Mutating an Antibody Fv Against Mycobacterial ScpB

The binder covers a largely helical surface of ScpB, a subunit of the SMC-Scp complex, here from an unclassified Mycobacterium. The patch takes in a short loop, the helix that follows it and the edge of a nearby pair of strands. All structures and binding effects described here come from computation, and none has been measured.

Target sequence: MTEDLPEELPEIDLGIEIAEAAPMDADELGSVLEALLLVVDTPVTVEALGAATGQPVYRIAAKLQQMAEELAERDSGIDLRQNSEGWRMYTRARYAPYVEKLLLDGARSKLTRAALET

Starting Fv: VH: QVQLVESGGGVVQPGRSLRLSCAASGFTFSSYDMHWVRQAPGKGLEWVALIAGYGFNRYYSDSVKGRFTISRDNSKNTLYLQLKSLRPDDTAVYYCVGEIYYTLNGYNDHWGQGTLVTVSS VL: DIQMTQSPSSLSASIGDRVTITCRASRHIHNFLNWYQHKPGRAPKLLIYEASKLQAGVPSRFSGSGSGTDFTFTISSLQPEDFATYYCQQIFDTPLAFGGGTKVDIK

Co-folded model of the target and the binder:
């Protein structure tokens, strides 16, 4: 992550200008948020995403809402939601049987391993 | 007590520059995205610019892009607007606005009382 | 850029009247719309955020509805202190934009 050569720079009385980072466009913001949401294991606030991206918090909120609606529109297996703790990706409820089966097979693998050791 | 106090307005000739300041108190300035909003005489509200609280990404209305620069100094709780190449249609009351958007508690904002910029010969 | 069309530009009403103001966005903005009250000599005051949510301390006679592109602001029973200019504002995408305003005058 490149922080922060900040967009506000030393005084420019000498005619020297320091280039500011280009504003992140909406498509790039969507990709960045997707990546951040993938790696978090708990809900994340729009404030925290604003801090991580340097973006205005309203822009984060608007983009997340749009992404959630787009995922729902195409029946993605990912259900992007907010709760009291923030935003997080969840599995879409209609696909719960598949997710539950995978998790149950993992639990059976642990039980089988424990049984073999006994 | 939240306060936003703008200063630096005045009468200037077209083509000149001016810097507005907004002193903030009574809230955590660094957590807020800050804006300038203006109102020309007899006109409605016009959004001018914003700067994020973190990372300081900046966005401008098309009417001021390339001429105005928004900046902030979180250590001084101060927002700035540098106005260059001023034109008569930049004449307005300029408001300093702080906004915060919470995941669950929604939206809140604070407004200053404004500072008048008059651009005339 | 998202354009906000607010109507009417002005209206006259009596105390106790129901007042309705509309705002239309040129693109889908979901519920990212604020309503402000602005009185001469004062800073604008946020009344409604997220299209329909009442800001703390704002009287319940104020309400908002709509999503997407069409939004409505209502004062259910106009009070003497409600004579002001009202603005919608989209906060979905930059550049942000206000509607043209609706001046509510005493009849």
């Amino acid at each position: 992550m490149t922080e922060d050569l900040p967009e506000e720079l030393p005084e420019i009385d000498l005619g020297i200008e320091i280039a500011e980072a280009a504003p992140m466009d909406a498509d790039e913001l969507g990709s960045v948020l997707e990546a951040l949401l993938l790696v978090v294991d708990t809900p994340v606030t729009v404030e925290a995403l604003g801090a991580a991206t340097g973006q205005p918090v309203y822009r984060i909120a608007a983009k997340l809402q749009q992404m959630a609606e787009e995922l729902a529109e195409r029946d993605s297996g990912i259900d992007l939601r907010q709760n009291s703790e923030g935003w997080r990706m969840y599995t879409r409820a209609r696909y719960a049987p598949y997710v539950e089966k995978l998790l149950l097979d993992g639990a059976r693998s642990k039980l089988t391993r424990a049984a073999l050791e006994t | 007590q939240v306060q936003l106090v703008e200063s630096g307005g005045g009468v200037v000739q077209p083509g000149r520059s001016l810097r507005l300041s907004c002193a903030a108190s009574g809230f955590t300035f660094s957590s807020y995205d800050m804006h300038w909003v203006r109102q020309a005489p007899g006109k409605g509200l016009e959004w001018v610019a914003l700067i994020a609280g973190y990372g300081f990404n900046r966005y401008y209305s098309d009417s001021v892009k390339g001429r105005f620069t928004i900046s902030r100094d979180n250590s001084k709780n101060t927002l700035y607007l540098q106005l260059k190449s001023l034109r008569p249609d930049d004449t307005a009351v300029y408001y300093c606005v702080g906004e915060i958007y919470y995941t669950l508690n929604g939206y809140n904002d604070h407004w200053g009382q404004g500072t008048l910029v008059t651009v005339s010969s | 850029d998202i354009q906000m069309t607010q109507s009417p530009s002005s209206l006259s009403a009596s105390i106790g009247d129901r007042v309705t103001i509309t705002c239309r966005a040129s693109r889908h903005i979901h519920n990212f719309l604020n309503w402000y009250q602005h009185k001469p000599g004062r800073a604008p005051k946020l009344l409604i955020y997220e299209a329909s949510k009442l800001q703390a301390g704002v009287p319940s006679r104020f309400s908002g509805s709509g999503s997407g592109t069409d939004f409505t602001f209502t004062i259910s029973s106009l009070q003497p202190e409600d004579f002001a200019t009202y603005y919608c504002q989209q906060i979905f995408d930059t550049p942000l934009a206000f509607g043209g305003g609706t001046k509510v005058d005493i009849k």

Residues are numbered sequentially along each chain, without an antibody numbering scheme, and binder residues are labelled VH or VL. At the start, CDR-H1 and CDR-H2 gather around target G54 to V57, CDR-H3 reaches toward target V46, E47 and S84, and the VL loops lie along the helix from target Y58 to E69. Each trial is made on, and compared with, the best design so far.

The first trial, VH L50->I/T103->Y, is predicted to be neutral. VH I50 packs against target P56 and Y58 just as leucine does. VH T103 hydrogen-bonds to target E47 and the backbone of V46, whereas the tyrosine lies along target Q82 to G86 and bonds to the backbone of N83 and G86. One set of contacts seems to substitute for another, and the starting design is kept.

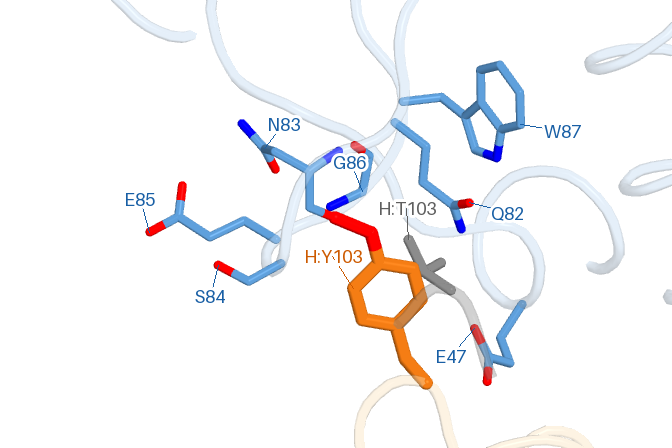
VH T103->Y near target E47 and Q82 to W87, with the old side chain in gray, the new one in orange and target residues in blue. In every panel, a dashed line is a polar contact in that particular model; the discussion ignores those that don't recur across predictions.

VH I51->L is predicted to be deleterious. The isoleucine has no steady contact with the target, yet with leucine the complex cannot be modelled with confidence. Direct contacts do not explain this, though the residue may help hold CDR-H2 in shape.

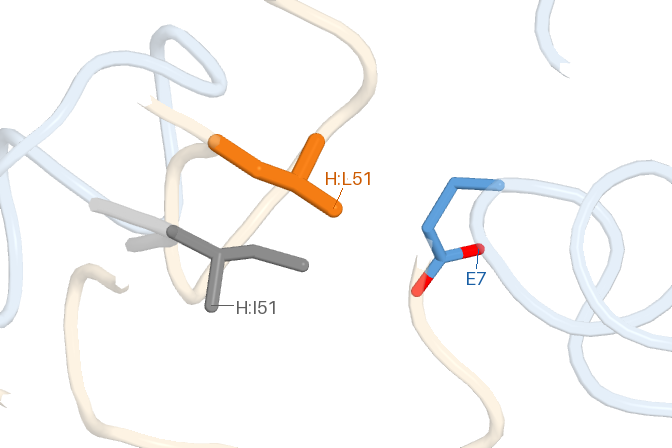
VH I51->L, shown with target E7.

For VH R58->W, the predicted effect is neutral. The arginine's salt bridge to target E20 gives way to packing on target A19, E20, A21 and P23, with hydrogen bonds to the backbone of A19 and A21. The pose shifts, and VH Y59 and T103 also gain contacts. A longer list of contacts need not mean a better design, and arginine stays.

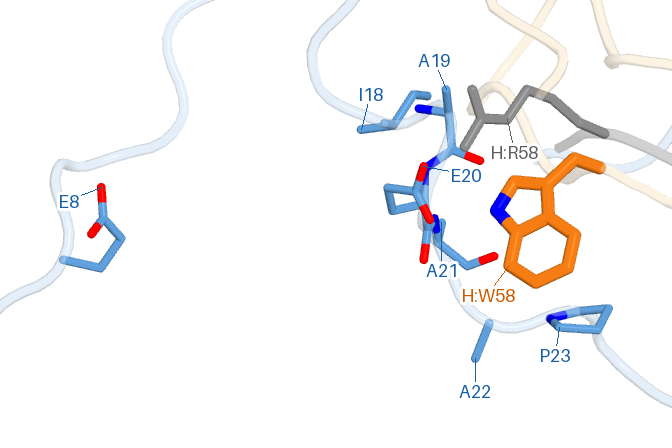
VH R58->W beside target I18 to P23.

Together, VH Y59->W/VL F92->Y are predicted to be deleterious. VH Y59 normally packs on target P23, P56 and R59 and hydrogen-bonds to Q55 and R59, while VL F92 rests on target A62 and Q66. The double mutant has no reliable placement. Losing one hydroxyl, adding the other or enlarging the VH ring could each be responsible.

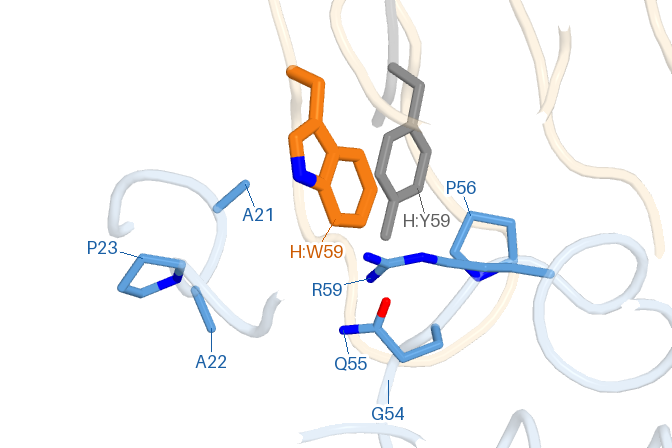
VH Y59->W among target P23, Q55, P56 and R59.

The next trial, VH L104->T, is neutral in the prediction. Leucine packs on target S84, which the smaller threonine only grazes, and neighbouring VH T103 picks up target T45. The leucine contact appears dispensable, but nothing favors replacing it.

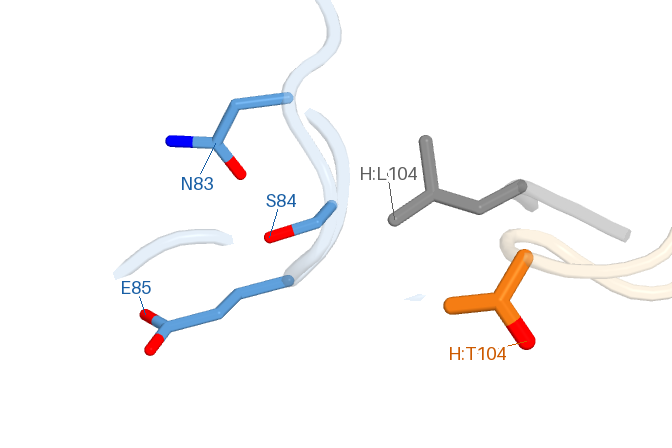
VH L104->T next to target N83, S84 and E85.

A deleterious effect is predicted for VL I91->E. The isoleucine makes only glancing contact with target Y58 and A62, and glutamate leaves the binding mode uncertain. A plausible reason is that a carboxylate would have to shed water here without finding a charged partner.

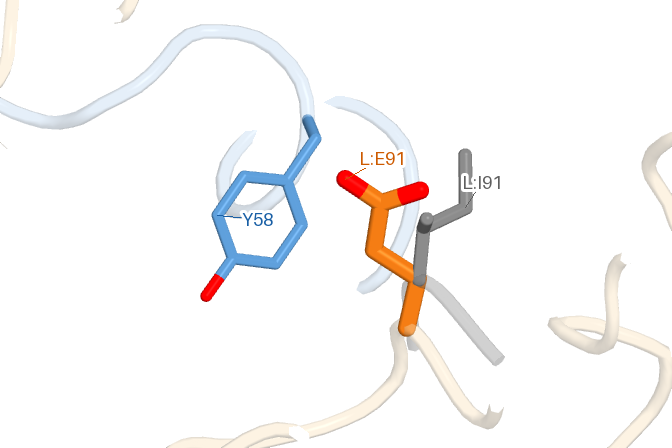
VL I91->E near target Y58.

VH Y101->V is predicted to be deleterious. The tyrosine lies against target V57 and A61, and no convincing complex emerges once it is gone. Valine is hydrophobic but probably too short to cover this stretch of helix.

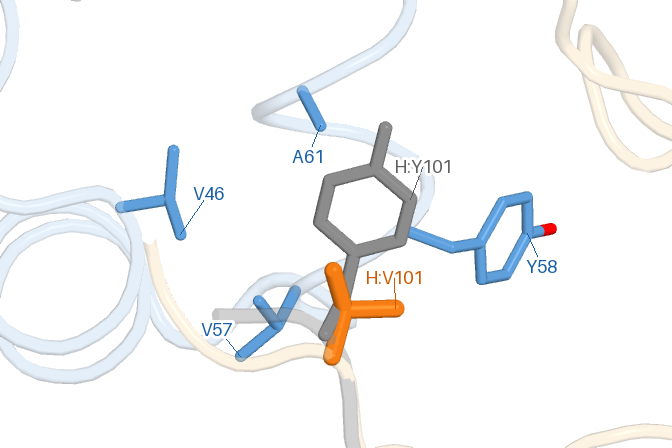
VH Y101->V with target V46, V57, Y58 and A61.

With VL F32->Y, the prediction is deleterious. Phenylalanine packs on target A61, A62 and Q65, while the tyrosine variant cannot be placed confidently. The only addition is a hydroxyl, which suggests that this alanine-rich surface offers it too little room or no suitable partner.

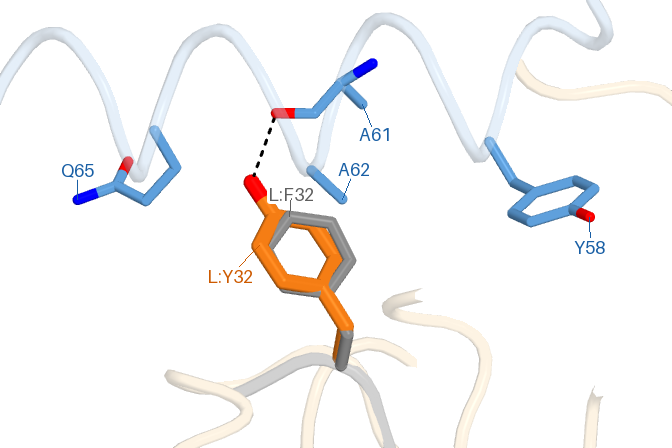
VL F32->Y facing target Y58, A61, A62 and Q65.

The pair VH F56->G/T103->S is predicted to be neutral. VH residue 56 only brushes target G54, with or without its ring. In a shifted pose, VH S103 packs on target V46 and uses its backbone to hydrogen-bond to E47 and Q82, in place of the threonine's original bonds. Main-chain bonds need no particular side chain, which may explain the tolerance. Neither mutation is kept.

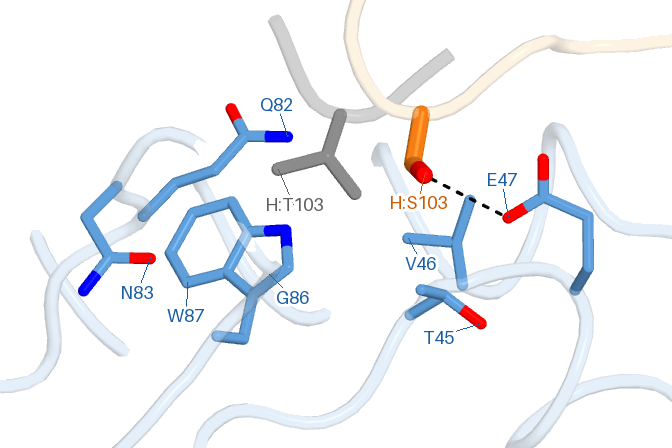
VH T103->S near target T45, V46, E47 and Q82.

Combining VH L104->V/VL F32->Y is predicted to be deleterious. The original residues contact target S84 and the helix around target A62, respectively, and the mutant yields no dependable pose. Because VL F32->Y does the same alone, this trial says little about the valine.

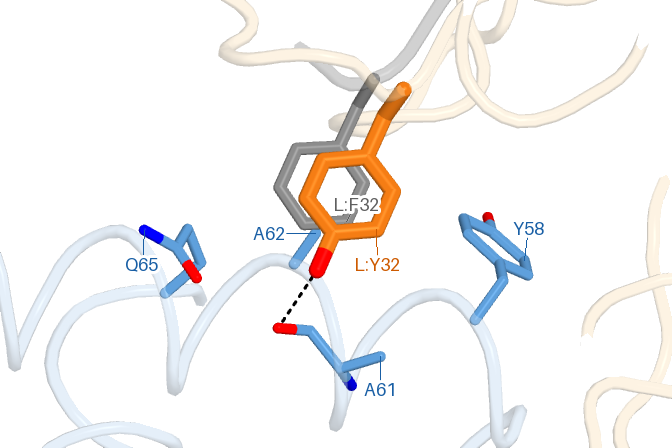
VL F32->Y, one of the paired mutations, with target Y58, A61, A62 and Q65.

VL H30->Y is predicted to be beneficial. Histidine packs on target Q65, Q66 and E69 and hydrogen-bonds to E69, whereas tyrosine keeps only the packing on Q66 and E69. The pose shifts, bringing VH E99 against target Y58. The broader ring may sit better on these long polar side chains, or the gain may come from the repositioning. This becomes the best design so far.

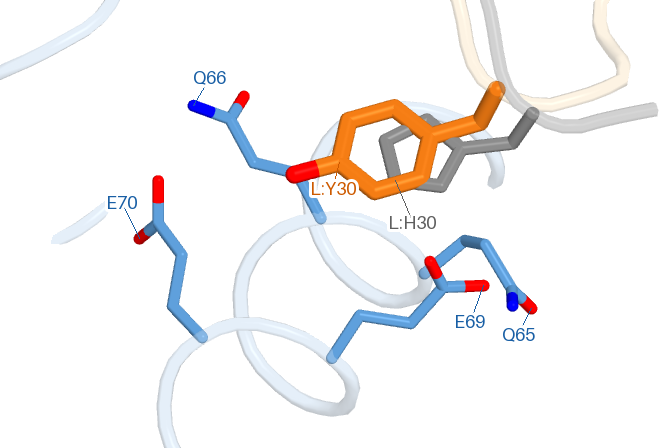
VL H30->Y beside target Q65, Q66, E69 and E70.

For VL I91->M, the predicted effect is beneficial. In the current pose isoleucine packs on target Y58, and so does methionine, while VH Y59 loses its packing on target P56 and VH E99 its packing on Y58. These contacts do not account for the gain. A flexible, unbranched side chain may fit the ring more closely while remaining nonpolar, unlike the earlier glutamate. The mutation is carried forward.

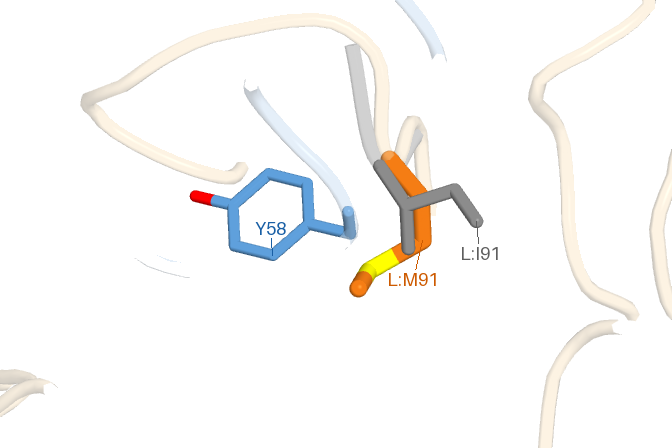
VL I91->M near target Y58.

The pair VL T94->P/L96->V is predicted to be beneficial. VL T94 scarcely reaches target Y58 and R59, but proline packs on R59. Meanwhile the shorter VL V96 gives up most of leucine's contact with Y58. Proline may stiffen CDR-L3 and valine may ease crowding, though their contributions cannot be separated. Both join the best design so far.

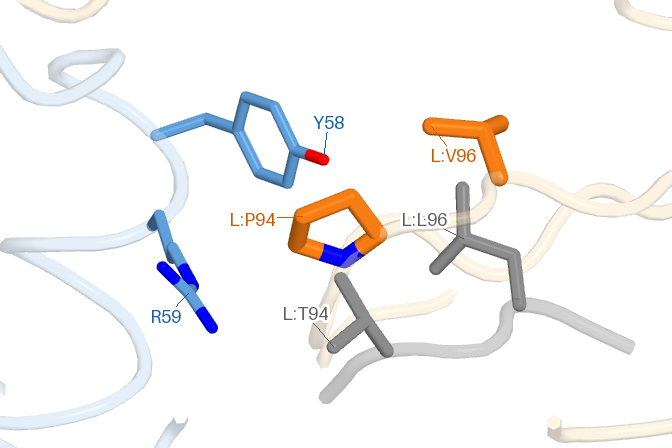
VL T94->P/L96->V with target Y58 and R59.

Shortening a side chain with VH L50->V is predicted to be neutral. Valine keeps the contact with target P56 and loses that with Y58, while VH Y59 gains packing on target Q55 and R59. A smaller aliphatic residue appears adequate, and leucine is retained.

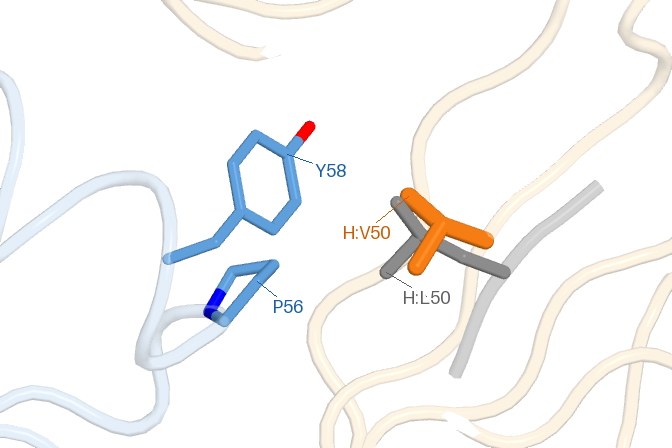
VH L50->V next to target P56 and Y58.

At the same position, VH L50->D is predicted to be deleterious. Aspartate hydrogen-bonds to target Y58 and packs against it, as VH H35, VL P94 and VL V96 now also do, but it no longer packs on target P56. Since the isoleucine and valine variants both keep that contact and are tolerated, the likely cost is a charge where the proline needs nonpolar cover. The mutation is dropped.

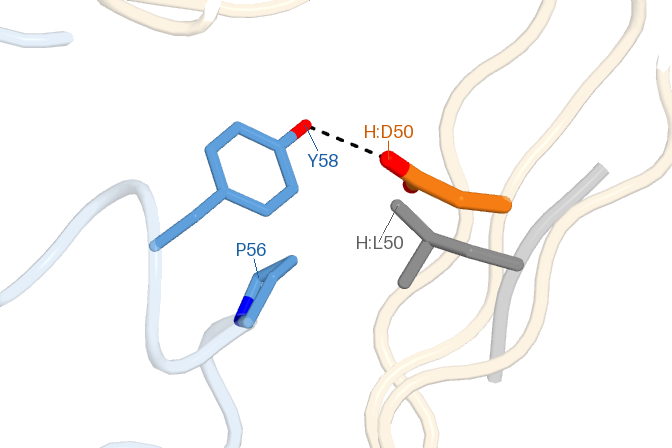
VH L50->D next to target P56 and Y58.

The best design overall carries VL H30->Y/I91->M/T94->P/L96->V and an unchanged VH. It is predicted to bind far better than the starting Fv, and its modelled interface, which includes a salt bridge from VL D93 to target R59, is of moderate confidence.

Final Fv: VH: QVQLVESGGGVVQPGRSLRLSCAASGFTFSSYDMHWVRQAPGKGLEWVALIAGYGFNRYYSDSVKGRFTISRDNSKNTLYLQLKSLRPDDTAVYYCVGEIYYTLNGYNDHWGQGTLVTVSS VL: DIQMTQSPSSLSASIGDRVTITCRASRHIYNFLNWYQHKPGRAPKLLIYEASKLQAGVPSRFSGSGSGTDFTFTISSLQPEDFATYYCQQMFDPPVAFGGGTKVDIK

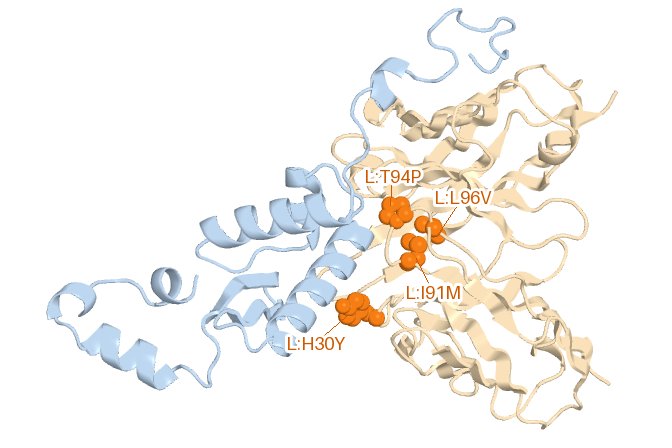
The whole final complex, with the target in pale blue, the binder in pale orange and the side chains that differ from the start as orange spheres.

Against this target, the predictions favor nonpolar cover for P56 and Y58, supplied by an aliphatic residue at VH 50 and methionine at VL 91. Along the target helix they favor aromatic rings: tyrosine at VH 101 over V57 and A61, phenylalanine at VL 32 over A61 and A62, and tyrosine at VL 30 over Q66 and E69. Proline at VL 94, against target R59, is favored together with valine at VL 96. VH Y59 and VL F92 are best retained, although they were only changed as a pair, while VH 56, 58, 103 and 104 appear more permissive. The changes to avoid are acidic residues at VH 50 or VL 91, a hydroxyl on the VL 32 ring, a short side chain such as valine at VH 101, and leucine at VH 51.